Substitutions in a minibinder against an actinomycete acyl carrier protein

Target, acyl carrier protein from Actinomycetes: MPNEDILKELKAIVEEVAGVDPEEVTEEKSFVDDLDVDSLSMVEIAVQAEDKFGVKIPDDQLANLKTVGDAVSYIATNK

Starting binder: NNASSEKDKAALKIKMFKIYLKIRRLVGDDENEDRLKEIAKYLHKLAKSIDKIKKASEVLRDALRKVRKTDSPKEKEKILKDILKALKEIEAQ

A model of the two together, with the target as the first chain:
């Protein structure tokens, strides 16, 4: 799955879970600092991403995914 | 080191919220929504301390076990009330 398709699906998840406008969700944005995603929403986004993309995101790896681009890269590498 | 401690806290916080999400899935309805939101607010407050995260996780694990054993809406509501009481006690420590 190309990174562009991963980003598109991730935008939909972030919008559903956290109410963030998909146009604001770009690879350089930090979930916490730029998009104001709280800890519960971040965990929920990760769970939905695991299901959508068929990947596993161990808890210690999730803690390292600070930007949207980090998440896209992780998913692309670990599909 | 403070960086290592922050990483450990983040992982424990993630585990705590995953247990909360499992509970929310099993008991979530319009009647329980406000109480579930209040529980989440307390979990965010407790998430600042590794000790309090561990205590909250124990409360949530016990509650999840109880929720899985019942179909009774009244019993599910009582379980959520008990969670909130326990989290308030942890926060006060």
């Amino acid at each position: 799955m190309p990174n562009e398709d991963i980003l598109k699906e991730l935008k939909a998840i972030v919008e559903e879970v956290a109410g963030v406008d998909p146009e604001e969700v770009t690879e350089e944005k930090s979930f916490v600092d730029d998009l104001d995603v709280d800890s519960l929403s971040m965990v929920e986004i990760a769970v939905q991403a695991e299901d959508k993309f068929g990947v596993k995101i161990p808890d210690d790896q999730l803690a390292n995914l600070k930007t949207v681009g980090d998440a896209v890269s992780y998913i692309a590498t670990n599909k | 080191n403070n960086a290592s401690s922050e990483k450990d806290k983040a992982a424990l916080k993630i585990k705590m919220f995953k247990i909360y999400l499992k509970i929310r899935r099993l008991v979530g309805d319009d009647e329980n929504e406000d109480r579930l939101k209040e529980i989440a607010k307390y979990l965010h407050k407790l998430a600042k301390s590794i000790d309090k995260i561990k205590k909250a996780s124990e409360v949530l694990r016990d509650a999840l076990r109880k929720v899985r054993k019942t179909d009774s809406p009244k019993e599910k509501e009582k379980i959520l009330k008990d969670i909130l009481k326990a989290l308030k006690e942890i926060e006060a420590q």

All structures and binding changes described here are computed, not measured, and reflect how a predictive model rated each variant's interface.

Round 1. The binder substitutions A10E and A86G left predicted binding essentially unchanged. In the binder's first helix, A10 had only grazed target A63, and the longer glutamate packed against it without evident benefit. Position 86, in the fourth helix, had no stable target contact with either residue. The starting design remained the parent sequence.

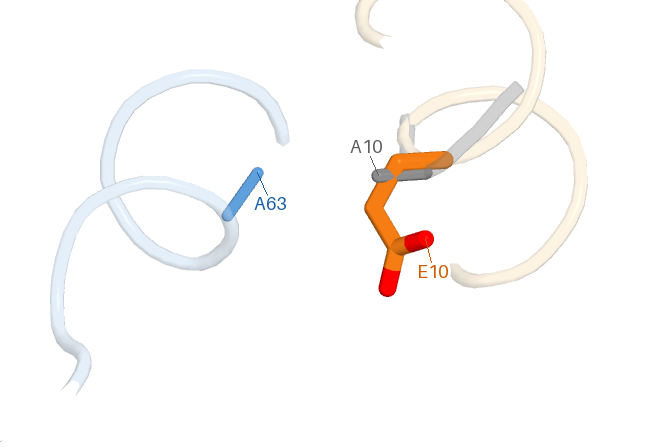
A10E beside target A63, with the old side chain in gray, the new one in orange and the target in blue. In every panel, a dashed line is a polar contact in that particular model; a bond that most other predictions lack is treated as absent in the text.

Round 2. K13R, L21E and A40S together came out far behind in the prediction. The variant had no reliable pose, so its contacts could not be read. In the parent, K13 hydrogen-bonded to target S39, binder A40 skimmed target L40, and L21 packed against target L40, V43 and E44. A carboxylate beside two hydrophobic side chains and another acid was a plausible cause, though it was not tested alone. The substitutions were discarded.

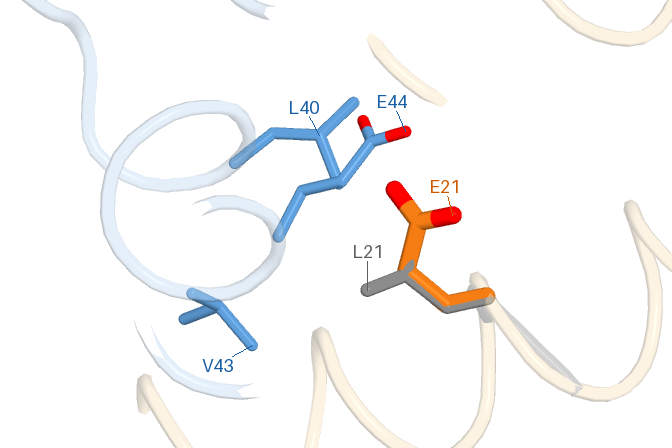
L21E near target L40, V43 and E44, with the variant laid onto the parent's pose.

Round 3. F17W with L21A produced a large predicted loss and was dropped. The model could not place this variant with confidence. F17 had lain against target S39, L40 and V43, sharing the last two with L21 one helical turn away. Enlarging the ring while shortening the leucine may have spoiled their joint fit on this largely hydrophobic patch.

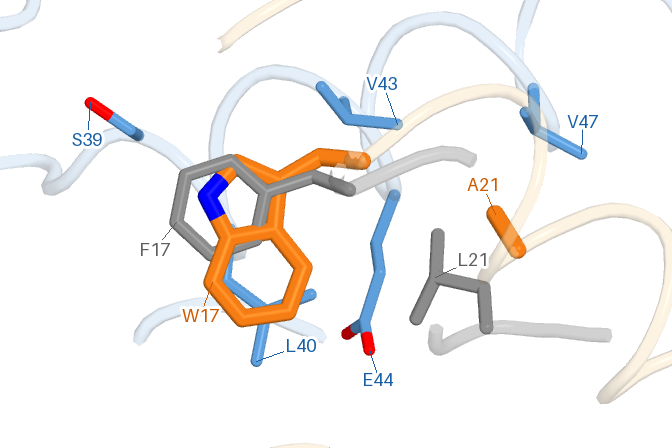
F17W and L21A with target S39, L40, V43, E44 and V47.

Round 4. K13M was superior by the score and entered the parent sequence. The lysine had both packed against target S39 and hydrogen-bonded to it, whereas methionine kept only the packing. The hydrogen bond therefore appeared dispensable, and an uncharged chain of similar length seemed sufficient beside the serine.

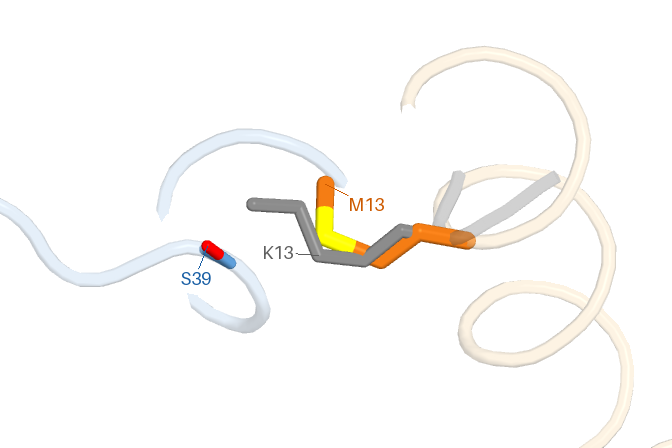
K13M next to target S39.

Round 5. A11I and K18R gave a large predicted gain, and both were carried forward. A11 had hardly reached target D59, while isoleucine packed against D59 and D60. K18 had rested on target V43 and formed a salt bridge with D59. Arginine gave up the V43 contact but bridged both E50 and D59 and hydrogen-bonded to the backbone of target I57, as its broad guanidinium group can serve several acceptors at once. Binder K15 also gained a salt bridge to D59. Either substitution, or both, could have supplied the improvement.

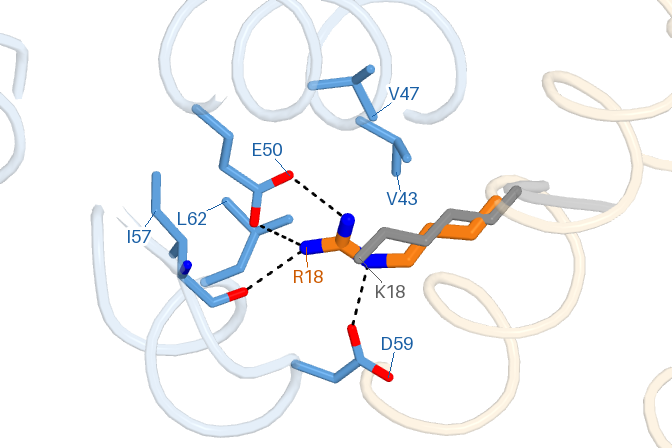
K18R among target V43, V47, E50, I57, D59 and L62.

Round 6. R18M combined with A40G was computed to be strongly unfavorable, and the parent was kept. No dependable pose emerged. Methionine could offer neither R18's salt bridges to target E50 and D59 nor its hydrogen bond to the I57 backbone, which may explain the result. Binder A40 had only brushed target L40, but a glycine there could also have loosened the second helix.

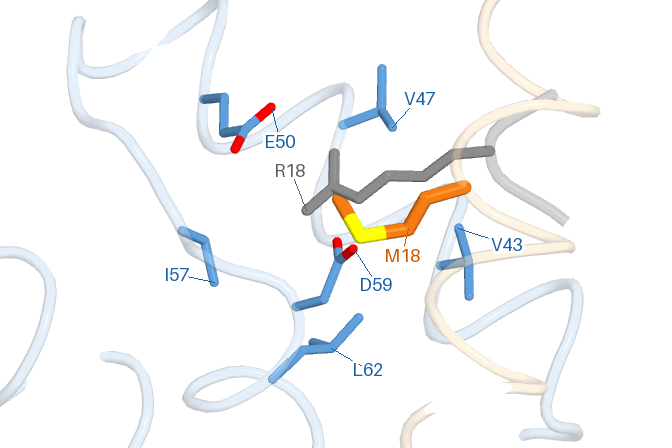
R18M among target V43, V47, E50, I57, D59 and L62.

Round 7. The reversion M13K made no appreciable difference to the prediction. Lysine restored the hydrogen bond to target S39 in place of methionine's packing. The advantage of methionine in round 4 thus did not recur once I11 and R18 were present, suggesting a modest preference that depended on context. M13 stayed in the parent sequence.

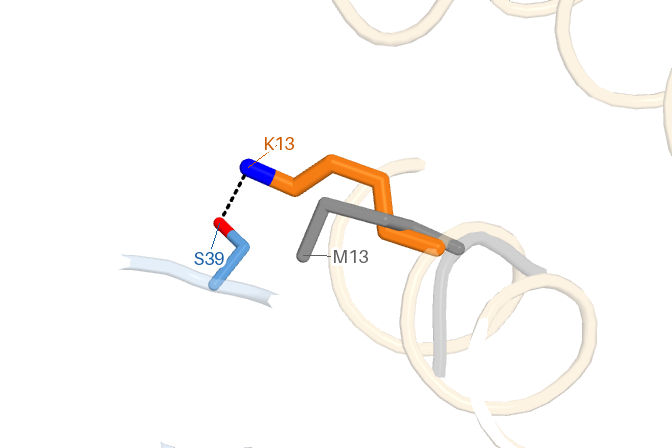
M13K next to target S39.

Round 8. F17Y, D29S and S57I came out ahead in the prediction, and all three joined the parent sequence. Tyrosine packed against target S39, L40 and V43, just as phenylalanine had. Binder positions 29, in a loop, and 57, in the third helix, made no lasting target contact before or after. The contacts did not explain the gain, and no single substitution could be credited.

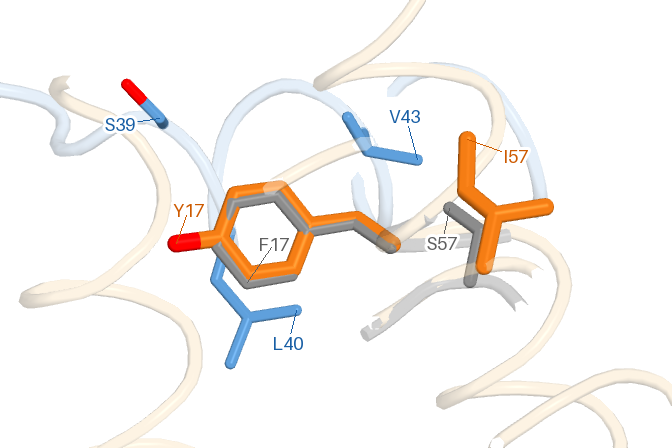
F17Y and S57I in the binder, shown with target S39, L40 and V43.

Round 9. L21N with A40Y was far inferior by the score and was not retained. The binder's placement became uncertain. Asparagine offered a short polar amide where leucine had covered target L40, V43 and E44, and tyrosine added considerable bulk where alanine had just met target L40. As in rounds 2 and 3, removing L21 coincided with a large predicted loss, consistent with a need for a sizeable hydrophobic side chain, although each variant carried other changes.

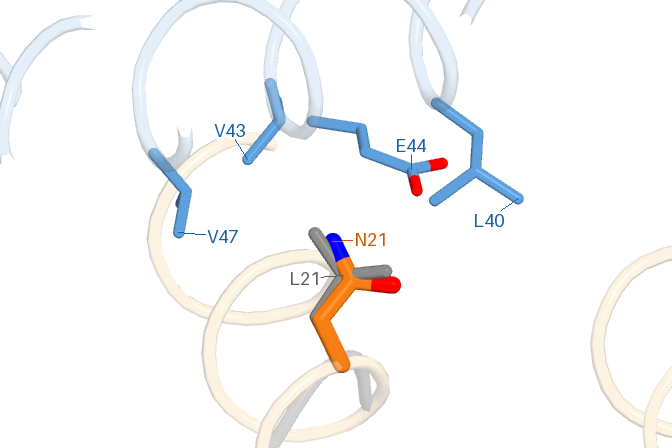
L21N near target L40, V43, E44 and V47, with the variant superimposed on the parent's pose.

Round 10. Y20F was computed to be neutral. Both rings packed against target L40 from the binder's first helix, which suggested that the aromatic surface made the contact and the hydroxyl added little. The parent kept Y20.

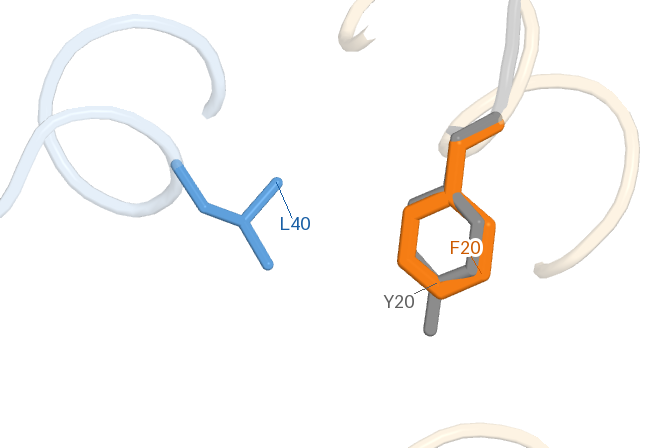
Y20F against target L40.

Round 11. D34G was expected neither to help nor to hurt. This position in the binder's second helix formed no persistent target contact as aspartate or glycine, in keeping with the flat result. The parent sequence was unchanged.

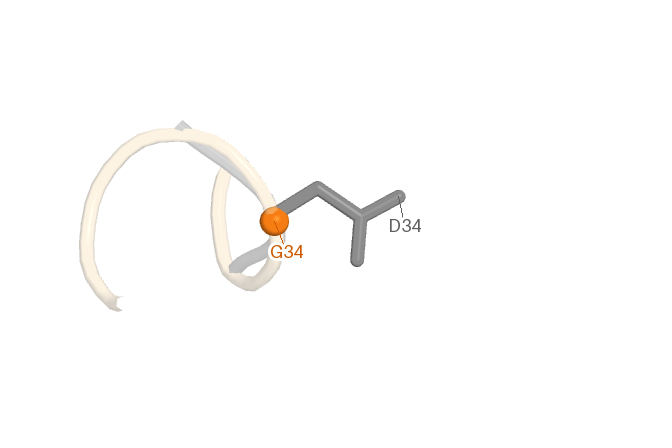
D34G, with no target residue close enough to be drawn.

Round 12. Y17V and Y20W together were expected to hurt substantially and were set aside. Valine still touched target L40 and V43 but lost S39, and tryptophan did not maintain Y20's contact with L40. Neighboring binder residues also shifted: M13 gained target V43, while L21 gained V47 and lost L40. The pair appeared to thin the packing around target L40, which the new contacts did not make up for.

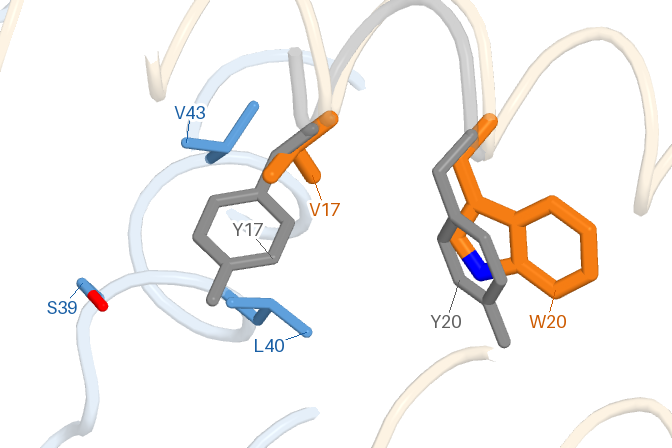
Y17V and Y20W with target S39, L40 and V43.

Round 13. R24K, K41D and H44M amounted to a predicted loss, so the parent stood. R24 had formed a salt bridge with target E44, which the shorter lysine scarcely reached. Binder position 41 stayed clear of the target. Binder H44 had no consistent contact in this parent, whereas methionine packed against target D38 and L40, and Y17 gained a hydrogen bond to target S39. The lost salt bridge may have outweighed these additions, and K41D also made the binder more negative opposite an acidic target.

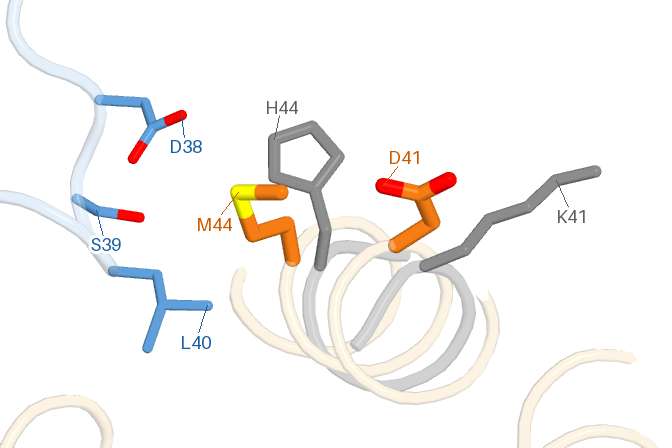
H44M and K41D with target D38, S39 and L40.

Round 14. With K7R, M13L and K15P, the binder fell far behind in the prediction, and none was adopted. Arginine preserved K7's hydrogen bond to target N64, but leucine made only marginal contact with S39, where methionine had packed. Position 15 by now only grazed target D59, as lysine or proline. Binder R18 was no longer close to the like-charged target K56, which should not itself have been harmful. Proline lacks the backbone NH needed within a helix, so distortion of the main binding helix was a likely, though unproven, cause.

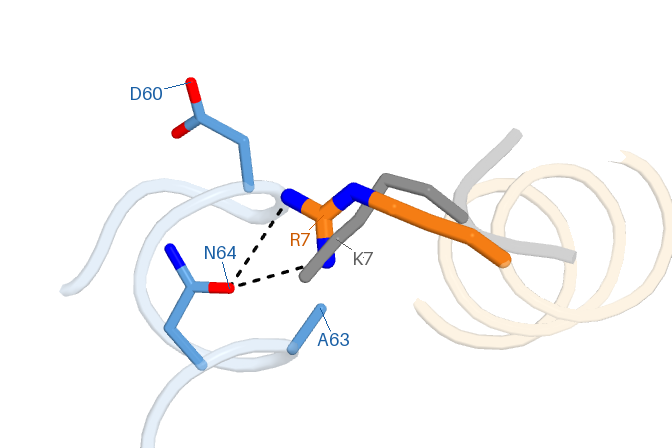
K7R near target D60, A63 and N64.

Round 15. K15E plus Y17M was computed to be highly unfavorable and was rejected. The model found no convincing bound arrangement. Glutamate would have put a negative charge near target D59, which K15 had lightly touched, and methionine removed the ring that lay across target S39, L40 and V43. Charge repulsion, poorer packing or both could have been responsible.

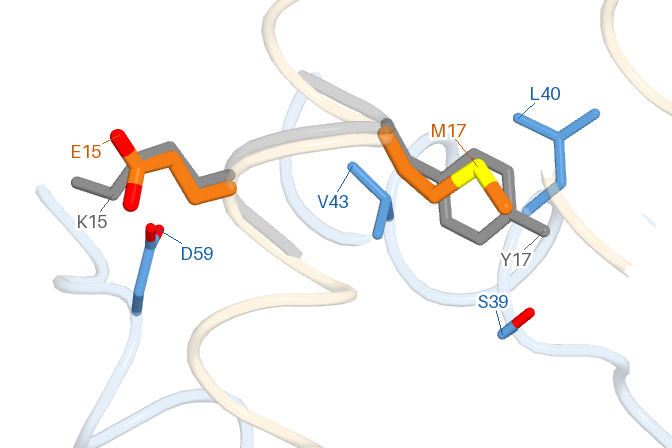
Y17M and K15E with target S39, L40, V43 and D59.

Round 16. I11Y alone caused a large predicted loss. In this parent, isoleucine packed against target D60, whereas tyrosine packed against D59 instead. The site seemed to suit a compact branched side chain better than a long aromatic one, perhaps because the ring intruded on the aspartate that paired with binder R18. I11 was retained.

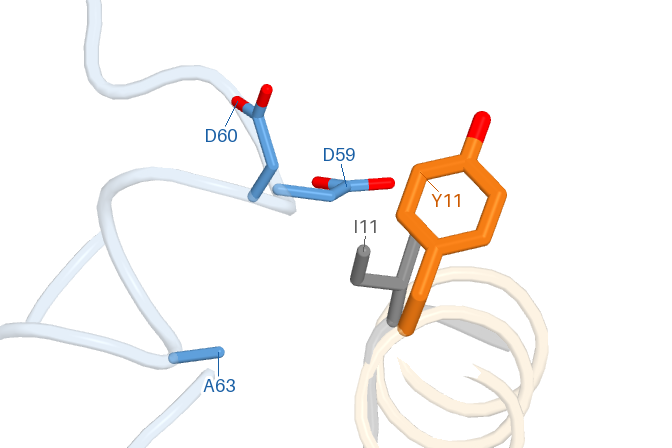
I11Y near target D59, D60 and A63.

Round 17. K7Q, A10I and P73L finished level with the parent in the prediction and were not carried forward. Glutamine kept the hydrogen bond to target N64, suggesting that it did not require a charge. Isoleucine packed against target A63 more fully than alanine had, without apparent advantage, much like glutamate in round 1. Binder position 73, in the fourth helix, remained out of contact.

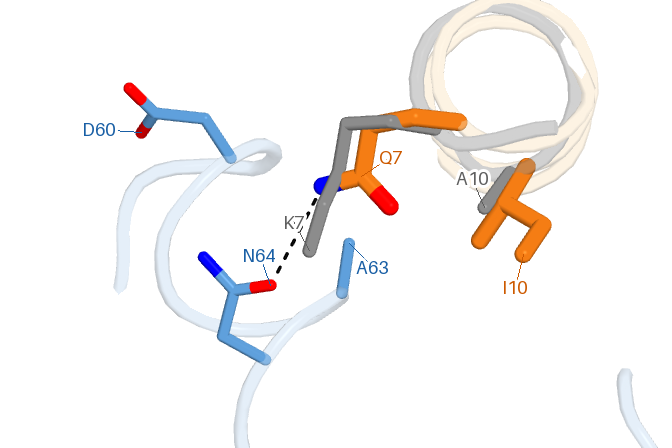
K7Q and A10I with target D60, A63 and N64.

Round 18. Y20F with R24F was markedly inferior by the score, leaving the parent in place. F20 still packed against target L40, but F24 lost the salt bridge to target E44 and formed no stable contact in exchange. Binder R18 again lost its proximity to target K56. Because Y20F alone had been neutral in round 10, the result pointed to R24F and supported a role for the arginine's pairing with E44.

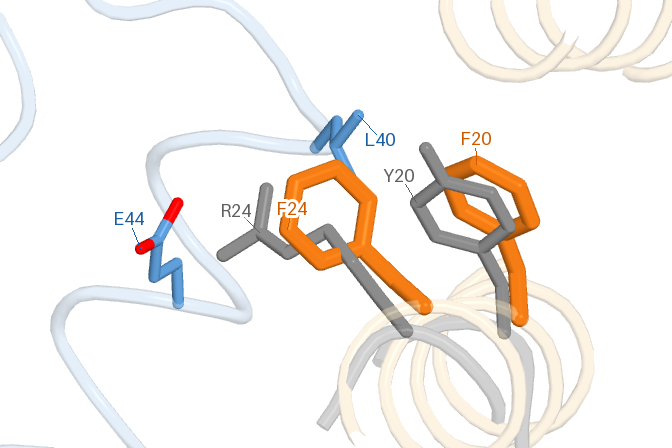
Y20F and R24F with target L40 and E44.

Round 19. I14R and Y17H were expected to hurt severely and were not kept. The variant yielded no trustworthy pose. I14 had nestled among target V43, D59, L62 and A63, a mostly hydrophobic site likely to accommodate a long charged side chain poorly. Histidine also presented a smaller, more polar ring than tyrosine to target S39, L40 and V43. Their separate effects could not be resolved.

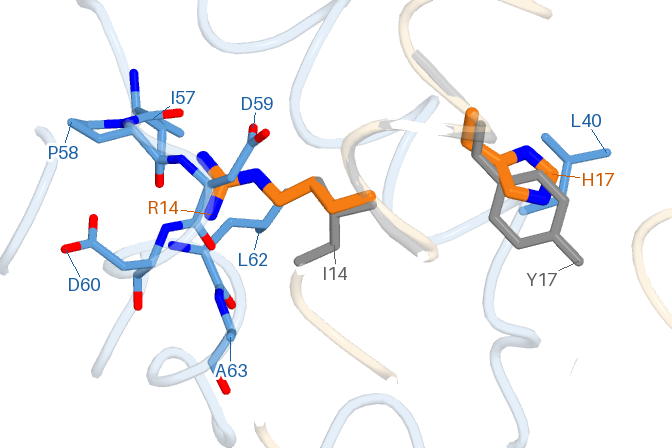
I14R and Y17H near target L40, D59, L62 and A63, with the variant overlaid on the parent's pose.

The best design overall was the parent sequence from round 8, carrying A11I, K13M, F17Y, K18R, D29S and S57I. It came out far ahead of the starting binder in the prediction, and its interface was modelled with confidence.

Final binder: NNASSEKDKAILMIKMYRIYLKIRRLVGSDENEDRLKEIAKYLHKLAKSIDKIKKAIEVLRDALRKVRKTDSPKEKEKILKDILKALKEIEAQ

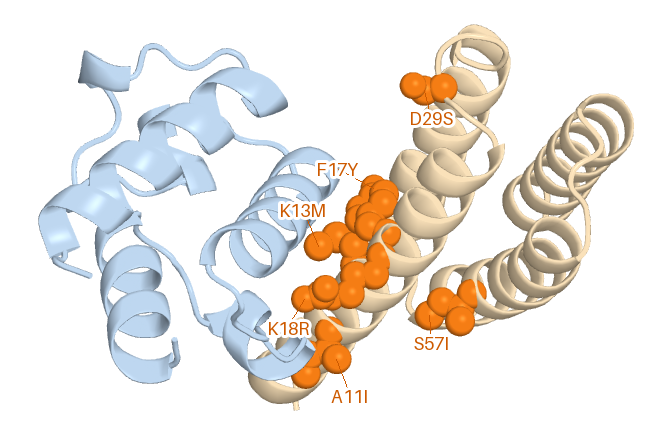
The final complex, with the target in pale blue, the binder in pale orange and side chains that differ from the start as orange spheres.

Against this target, the predictions favored an interface carried by the binder's first helix, with a hydrophobic center. Binder I14 sat among target V43, L62 and A63, while a tyrosine or phenylalanine at 17 and a leucine at 21 covered target L40 and V43. Either tyrosine or phenylalanine at 20 added packing on L40, and isoleucine was preferred to tyrosine at 11, beside target D60. Around this center, the predictions favored arginines facing the target's acids: R18 for E50, D59 and the I57 backbone, and R24 for E44. The edges were more permissive, accepting methionine or lysine at 13, lysine or glutamine at 7, and varied side chains at 10.

The changes to avoid, on these predictions, were a bulky ring at 11 and loss of the arginine at 24. Large predicted losses also accompanied a charge at 14, a small or polar residue at 21, departures from tyrosine or phenylalanine at 17 or 20, removal of the positive charge at 18, and proline or glutamate at 15. Those substitutions were tested only in combination, so their individual costs remained inferences.